User: The target is the adipose-secreted signaling protein from Lophotrochozoa.

Target sequence: MAEASSHHKVRFEAVAVESHESDIVLMYADSRVDVHLGFLQINRHYELNFAIKDDLGEDLNFDPLQNLHARIMSYEPSEDGEGHNLVVEFHAHREKLIQERISVRGQAHPDKHLDIVLHARVLGKGKGTPALKNGIKCQQVDEDNDSDVTDWQGFD

Starting minibinder: RRRLRRRRRRLMERYWRRIVRAARRGAEEGDSHEAIQRILERLYPEFDRELDAIEAEAAAEAQ

Folding the sequences together gives this model.
Amino acid sequence: MAEASSHHKVRFEAVAVESHESDIVLMYADSRVDVHLGFLQINRHYELNFAIKDDLGEDLNFDPLQNLHARIMSYEPSEDGEGHNLVVEFHAHREKLIQERISVRGQAHPDKHLDIVLHARVLGKGKGTPALKNGIKCQQVDEDNDSDVTDWQGFD
Amino acid sequence: RRRLRRRRRRLMERYWRRIVRAARRGAEEGDSHEAIQRILERLYPEFDRELDAIEAEAAAEAQ
């Protein structure tokens, strides 16, 4: 009981893990949270909904284009006041292990930052359909765009 | 084949359980973030090797 209060007074001095087999894994250390998404499929865009713990204050400051494959689409302070709920778009653009970093700062505390590092093992075409963890939805599949050749009939 | 899809799924489930357990155990034992990350990063190449083996076996059986 009393042990939890002492760890909450320091920013991630010891590794803290939030996990459940049906959920993603968050691992906190220092000014970094590693978010393990599990297995995803190549050439898909996923919407990630998850909460992080942070002390950045309610308003965040970040470059929305810092990472074209992992983008914060929206955020709001958590109801318990301990961090933020994030909506992130993640593009599984490469096979095997992908690591994508998003850096954010507190708007009221510009010296406080957090690196959010997303980890996924991306399956190539035909390598199976993974069961997505809670908070992950497939939004869009990249497509071969055959329509880009629809008006080329003038090759005569 | 249906058997190939089942083996892949079971492999993914087994490795995810290993990832979760490794992260929890490392944190409980007070291991450093770097040590835990190193363990997790080694599990993915092991998964890749087993997936390759399953697919090679399935390809040989299709002959």

All structures and binding outcomes here are computed predictions, with no lab measurement behind them.

The first mutant is M12W+R17I. In helix 1 of the binder, M12 rests on target F39, L123 and P130, while R17 has no steady contact. Is this predicted to improve binding?

Advisor: No, it is a large regression, so the starting design remains the reference. W12 keeps those partners and adds target G128 and T129, while I17 grazes target E21. Tryptophan may be too bulky here, though the contacts alone don't explain the loss.

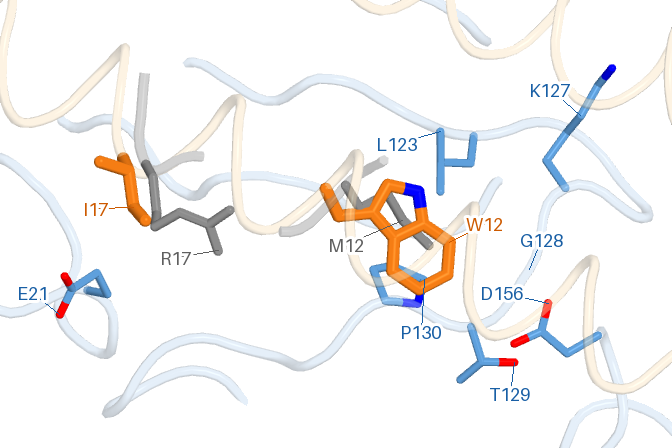
M12W+R17I near target E21, L123 and P130, with old side chains gray, new ones orange and target residues blue. Here and below, any dashes link polar atoms that lie close in one sampled model; only those that persist from model to model count as bonds in the text.

User: Binder V20 grazes target V25, and Y44, in helix 2, lies against target L97 and R121. Is V20H+Y44E tolerated?

Advisor: No, predicted affinity falls sharply, and no reliable binding arrangement emerges. Trading an aromatic ring for a charge beside target L97 may be costly, but histidine could also be responsible.

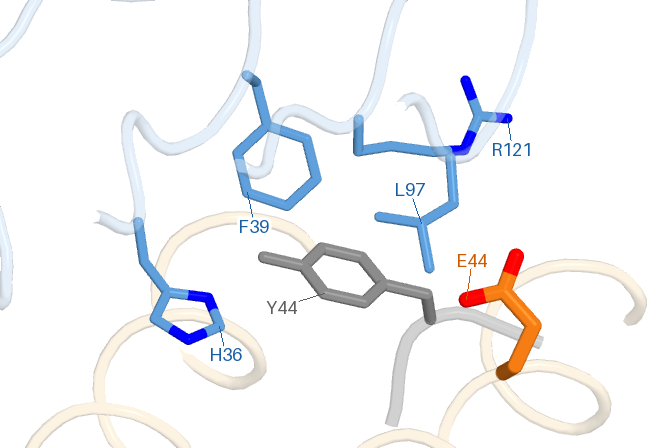
Y44E overlaid on the reference pose, with target H36, F39, L97 and R121.

User: Binder H33 touches target M27, A29 and R32 and hydrogen-bonds to D34. Binder Q37 brushes target M27, D34, H36 and H119. What is expected of H33L+Q37L?

Advisor: Binding likely improves, making this the new reference. L33 sits against target V15, A29 and R32, while L37 makes only light contacts. This partly hydrophobic patch may favor nonpolar side chains, though neither leucine can be credited alone.

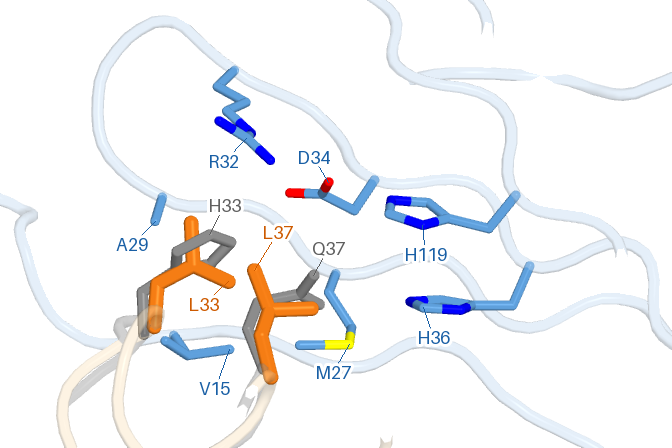
H33L+Q37L among target V15, M27, A29, R32 and D34.

User: Binder W16 spans target I24, V25, H36, G38 and K133, while L37 skims target M27, R32, D34 and H36. What would W16M+L37T do?

Advisor: It would probably weaken binding greatly. The binder shifts, with M16 against target G38, F39 and K133, and T37 hydrogen-bonded to target Q99. Methionine plausibly cannot cover as much surface as tryptophan, although threonine may contribute too.

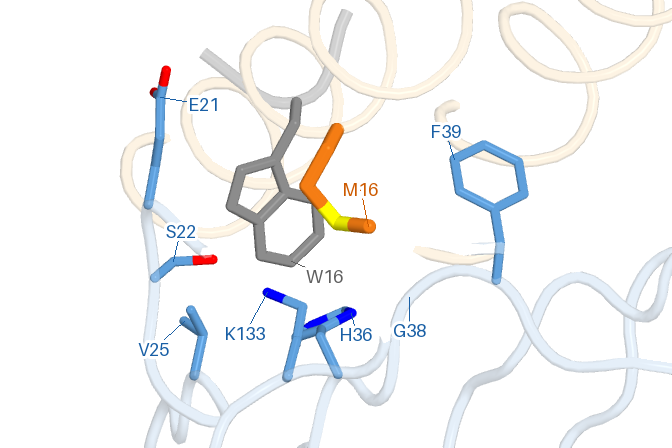
W16M beside target V25, H36, G38, F39 and K133.

User: Binder I36 contacts target V15 and M27, and L37 has those same light contacts. Does I36R+L37A bind worse than the reference?

Advisor: No, it is predicted to be about equivalent and is not kept. In a shifted pose, R36 forms a salt bridge with target D34 and a hydrogen bond with H36, while A37 grazes target L97 and Q99. Repulsion from target R32 and lost hydrophobic contact may cancel the gains.

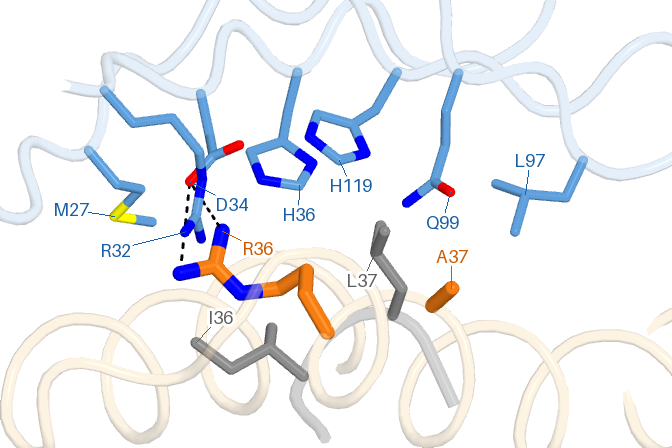
I36R+L37A with the old binder overlaid on the new pose, near target R32, D34 and H36.

User: Binder L40, in helix 2, only brushes target M27 and H36. Is L40I an improvement?

Advisor: Yes, a predicted improvement, and it becomes the reference. I40 settles against target H36, and binder A23, A27 and L37 gain contacts with target M27, V17 and D34, respectively. Branching closer to the backbone may seat both helices more snugly.

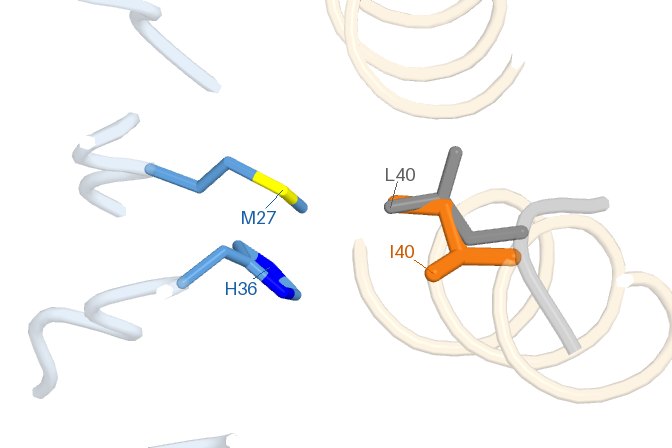
L40I next to target M27 and H36.

User: Binder A27, in helix 1, nestles against target V15 and V17. Is A27L tolerated without loss of affinity?

Advisor: No, much of the predicted affinity is lost. L27 merely grazes target V10, binder A23 loses target V17 and M27, and binder R24 loses its bond to the backbone of target S19. This close approach probably leaves room only for a small side chain.

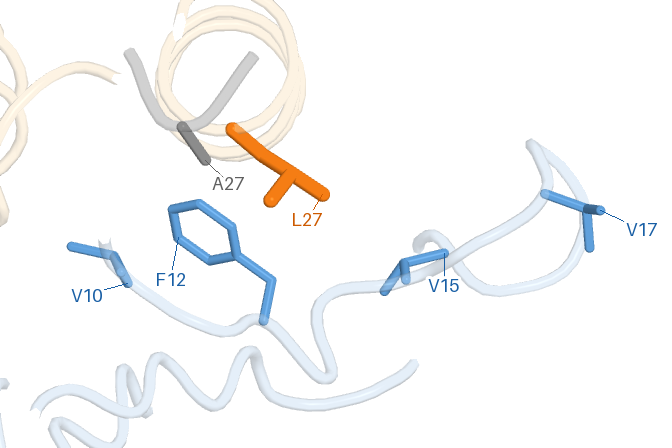
A27L near target V10, F12, V15 and V17.

User: Binder Y44 lies on target L97 and R121, and binder D48 forms a salt bridge with that arginine. How should Y44W+D48M compare with the reference?

Advisor: Binding is likely severely impaired, and the model cannot place the binder with confidence. Methionine cannot form the salt bridge and tryptophan may crowd the site, but their effects can't be separated.

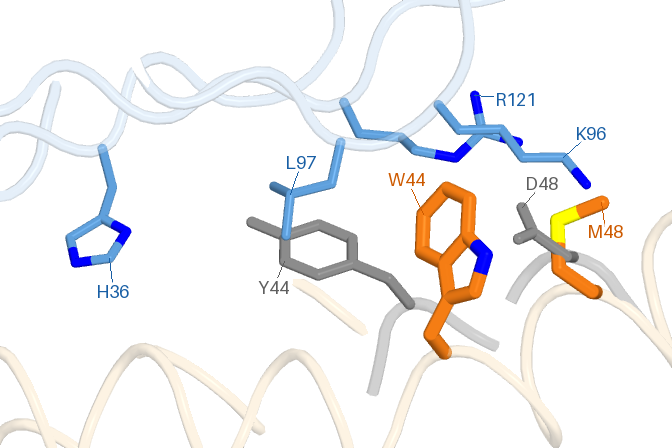
Y44W+D48M overlaid on the reference pose, with target K96, L97 and R121.

User: Binder I40 rests on target H36, and Y44 on target L97 and R121. Suppose I40E+Y44F were introduced?

Advisor: Binding would probably become far weaker. The pose shifts: E40 meets target L97 and R121 and hydrogen-bonds to H119, while F44 touches target K96 and R121. Binder R8 loses target G126 and K127, and binder M12 loses target L123. Putting a charge into a hydrophobic contact could explain this, as could losing the tyrosine hydroxyl.

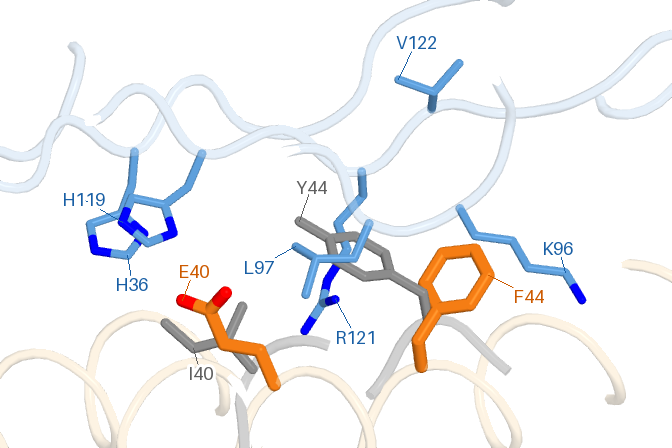
I40E+Y44F with the old binder overlaid on the new pose, near target H36, L97, H119 and R121.

User: Binder R5, early in helix 1, touches target F155. Is R5M worse than the reference?

Advisor: No, predicted binding is equivalent, and the reference stays. M5 finds no steady partner, suggesting that the contact with the target's tail matters little.

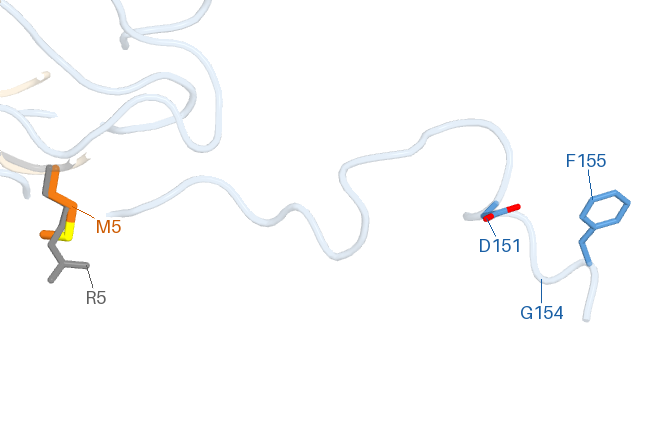
R5M near target D151, G154 and F155.

User: Binder R8 hydrogen-bonds to the backbone of target G126 and touches K127 and G128. Binder L37 now leans on target M27 and D34. Does R8T+L37R improve binding?

Advisor: No, the prediction is a regression. T8 hardly reaches target K127, and R37 pairs with target D34 but approaches the positive R32. The shorter reach at position 8 and repulsion at 37 are both plausible causes.

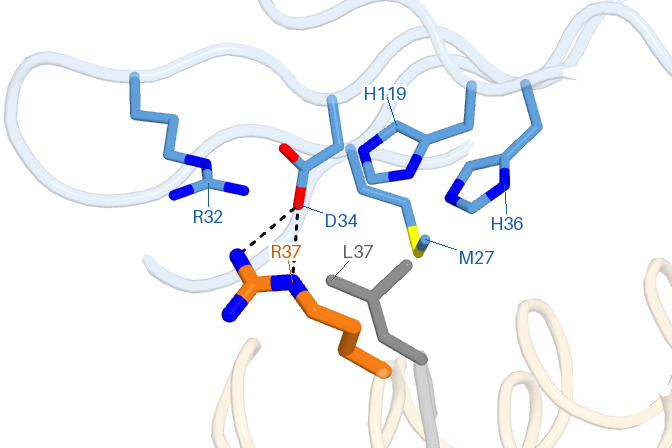
L37R beside target M27, R32 and D34.

User: Binder R5 touches target F155. Binder W16 covers target I24, V25, H36, G38 and K133 and hydrogen-bonds to the E21 backbone. Is R5L+W16Q tolerated?

Advisor: No, computed affinity drops steeply. L5 has no steady contact, and Q16 touches only target F39. Since R5M is neutral and both mutants lacking W16 fare badly, losing the broad ring is the likelier cause.

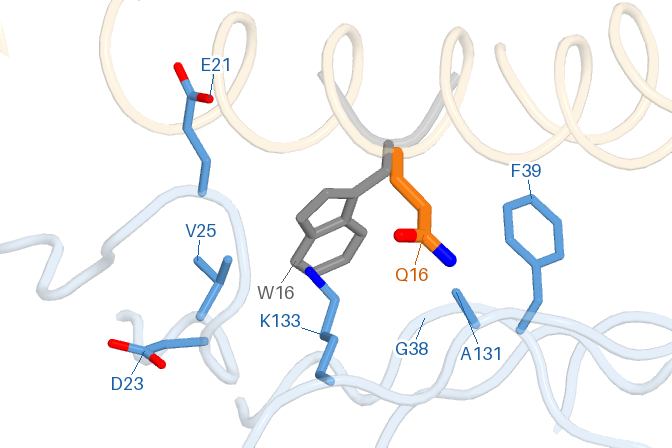
W16Q near target E21, V25, G38, F39 and K133.

User: Binder M12 sits among target F39, L123 and P130. What is the expected outcome of M12P?

Advisor: Binding is likely far poorer, with no dependable pose. Proline lacks the backbone hydrogen that a helix needs, so it probably distorts helix 1 as well as removing methionine's reach.

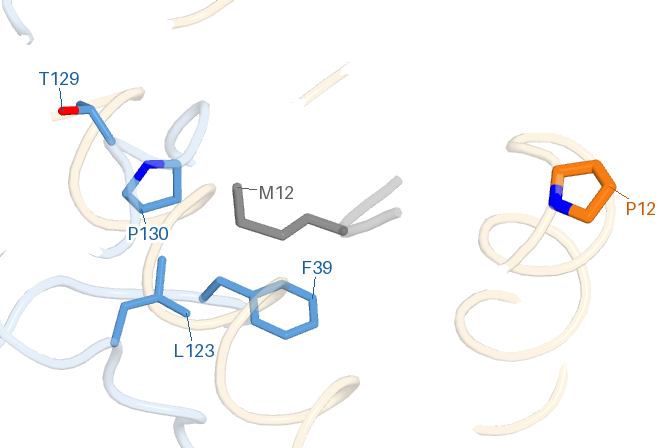
M12P overlaid on the reference pose, with target F39, L123 and P130.

User: Binder R5 touches target F155, and binder R24 hydrogen-bonds to both the side chain and backbone of target S19. What would happen with R5Q+R24K?

Advisor: Probably little change, so the reference stands. Q5 grazes target T129, and K24 keeps a hydrogen bond to target S19. Lysine, also long and positive, seems an adequate stand-in.

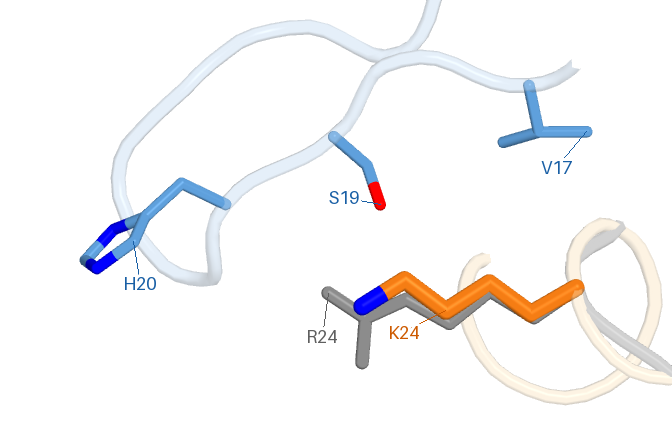
R24K beside target V17, S19 and H20.

User: Binder L33 contacts target A29 and R32, while binder E55 brushes target K127. Is L33Y+E55D worse?

Advisor: No, it is modelled as equivalent and is not adopted. Y33 lies along target M27, Y28 and A29 and hydrogen-bonds to M27 and D34, while D55 forms a salt bridge with target K127. Such polar bonds may do little more than replace bonds to water.

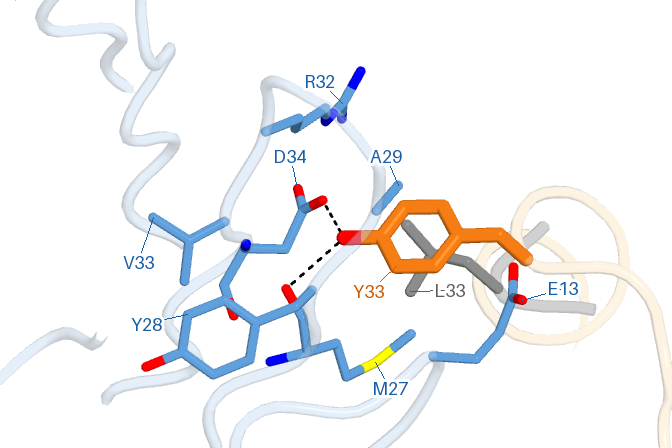
L33Y among target M27, Y28, A29 and D34.

User: Binder R1, at the chain's tip, has no steady contact, and L51, in helix 2, skims target L123. Does R1S+L51E improve binding?

Advisor: Yes, it is predicted to, and it becomes the reference. E51 forms a salt bridge with target R121 and touches K127, although binder R8 loses its bond to target G126. S1 has no steady partner, so an acid facing this positive patch is the likelier explanation, though it is not tested alone.

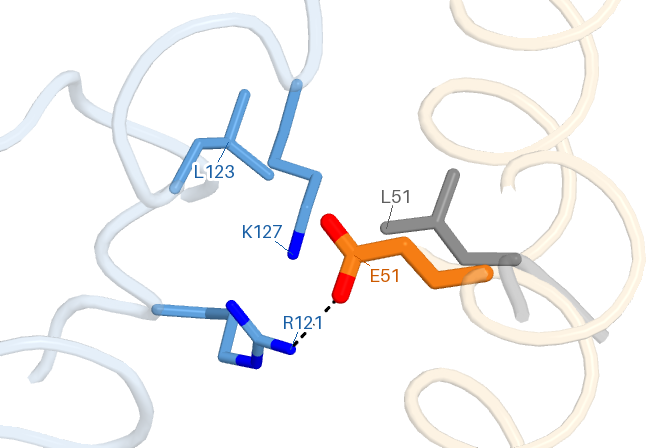
L51E near target R121, L123 and K127.

User: Binder L33 still rests on target A29 and R32. Is L33A tolerated?

Advisor: Yes, predicted affinity is about unchanged, and leucine stays. A33 only brushes target V15, M27 and A29, so a large side chain seems unnecessary here.

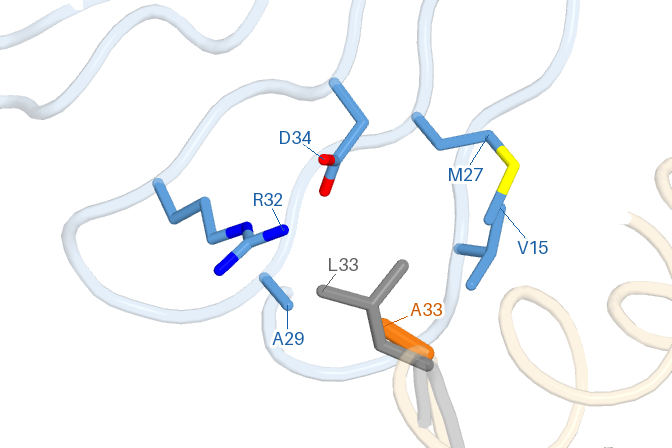
L33A near target V15, M27, A29 and R32.

User: Binder M12 retains its contacts with target F39, L123 and P130. What is expected of M12P on the current reference?

Advisor: Binding is again likely to be much worse, with no trustworthy pose. The added salt bridge apparently cannot make up for a disrupted helix and lost hydrophobic contact.

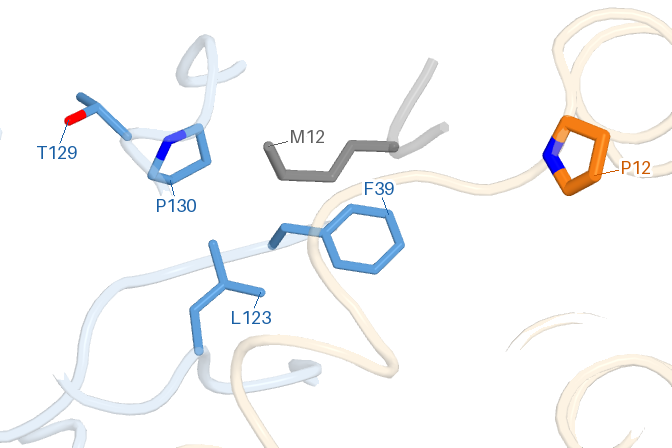
M12P overlaid on the current reference pose, with target F39, L123, T129 and P130.

User: Which design is best overall, and what does this target want?

Advisor: The best carries R1S+H33L+Q37L+L40I+L51E. It is predicted to bind far better than the start, with a confidently modelled interface.

Final sequence: SRRLRRRRRRLMERYWRRIVRAARRGAEEGDSLEAILRIIERLYPEFDREEDAIEAEAAAEAQ

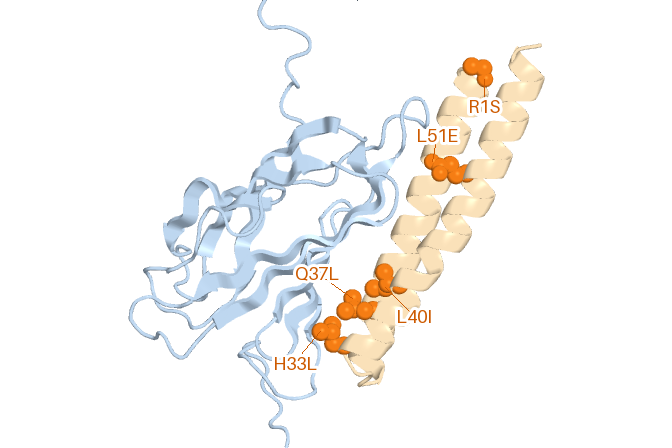
The final complex, with the target pale blue, the binder pale orange and side chains that differ from the start as orange spheres.

In helix 1, the predictions favor a flexible hydrophobic M12 against target F39, L123 and P130, a broad W16 over target V25, H36 and G38, and a small A27 against target V15 and V17. Arginine or lysine at 24 can bond to target S19.

In helix 2, they favor isoleucine at 40 against target H36, and a design with L37 beside target M27. They also favor keeping Y44 on target L97 and R121, with the acids D48 and E51 pairing with that arginine. Binder F47 lies on target F39, R121 and L123, though it is never varied. Binder positions 5 and 33 appear permissive.

The predictions disfavor proline at 12 and extra bulk at 27. On the less certain evidence of paired substitutions, they also disfavor tryptophan at 12, a smaller residue at 16 and an acid at 40 or 44. Arginines aimed at target D34 bring no predicted gain in the mutants tried, perhaps because target R32 lies so close.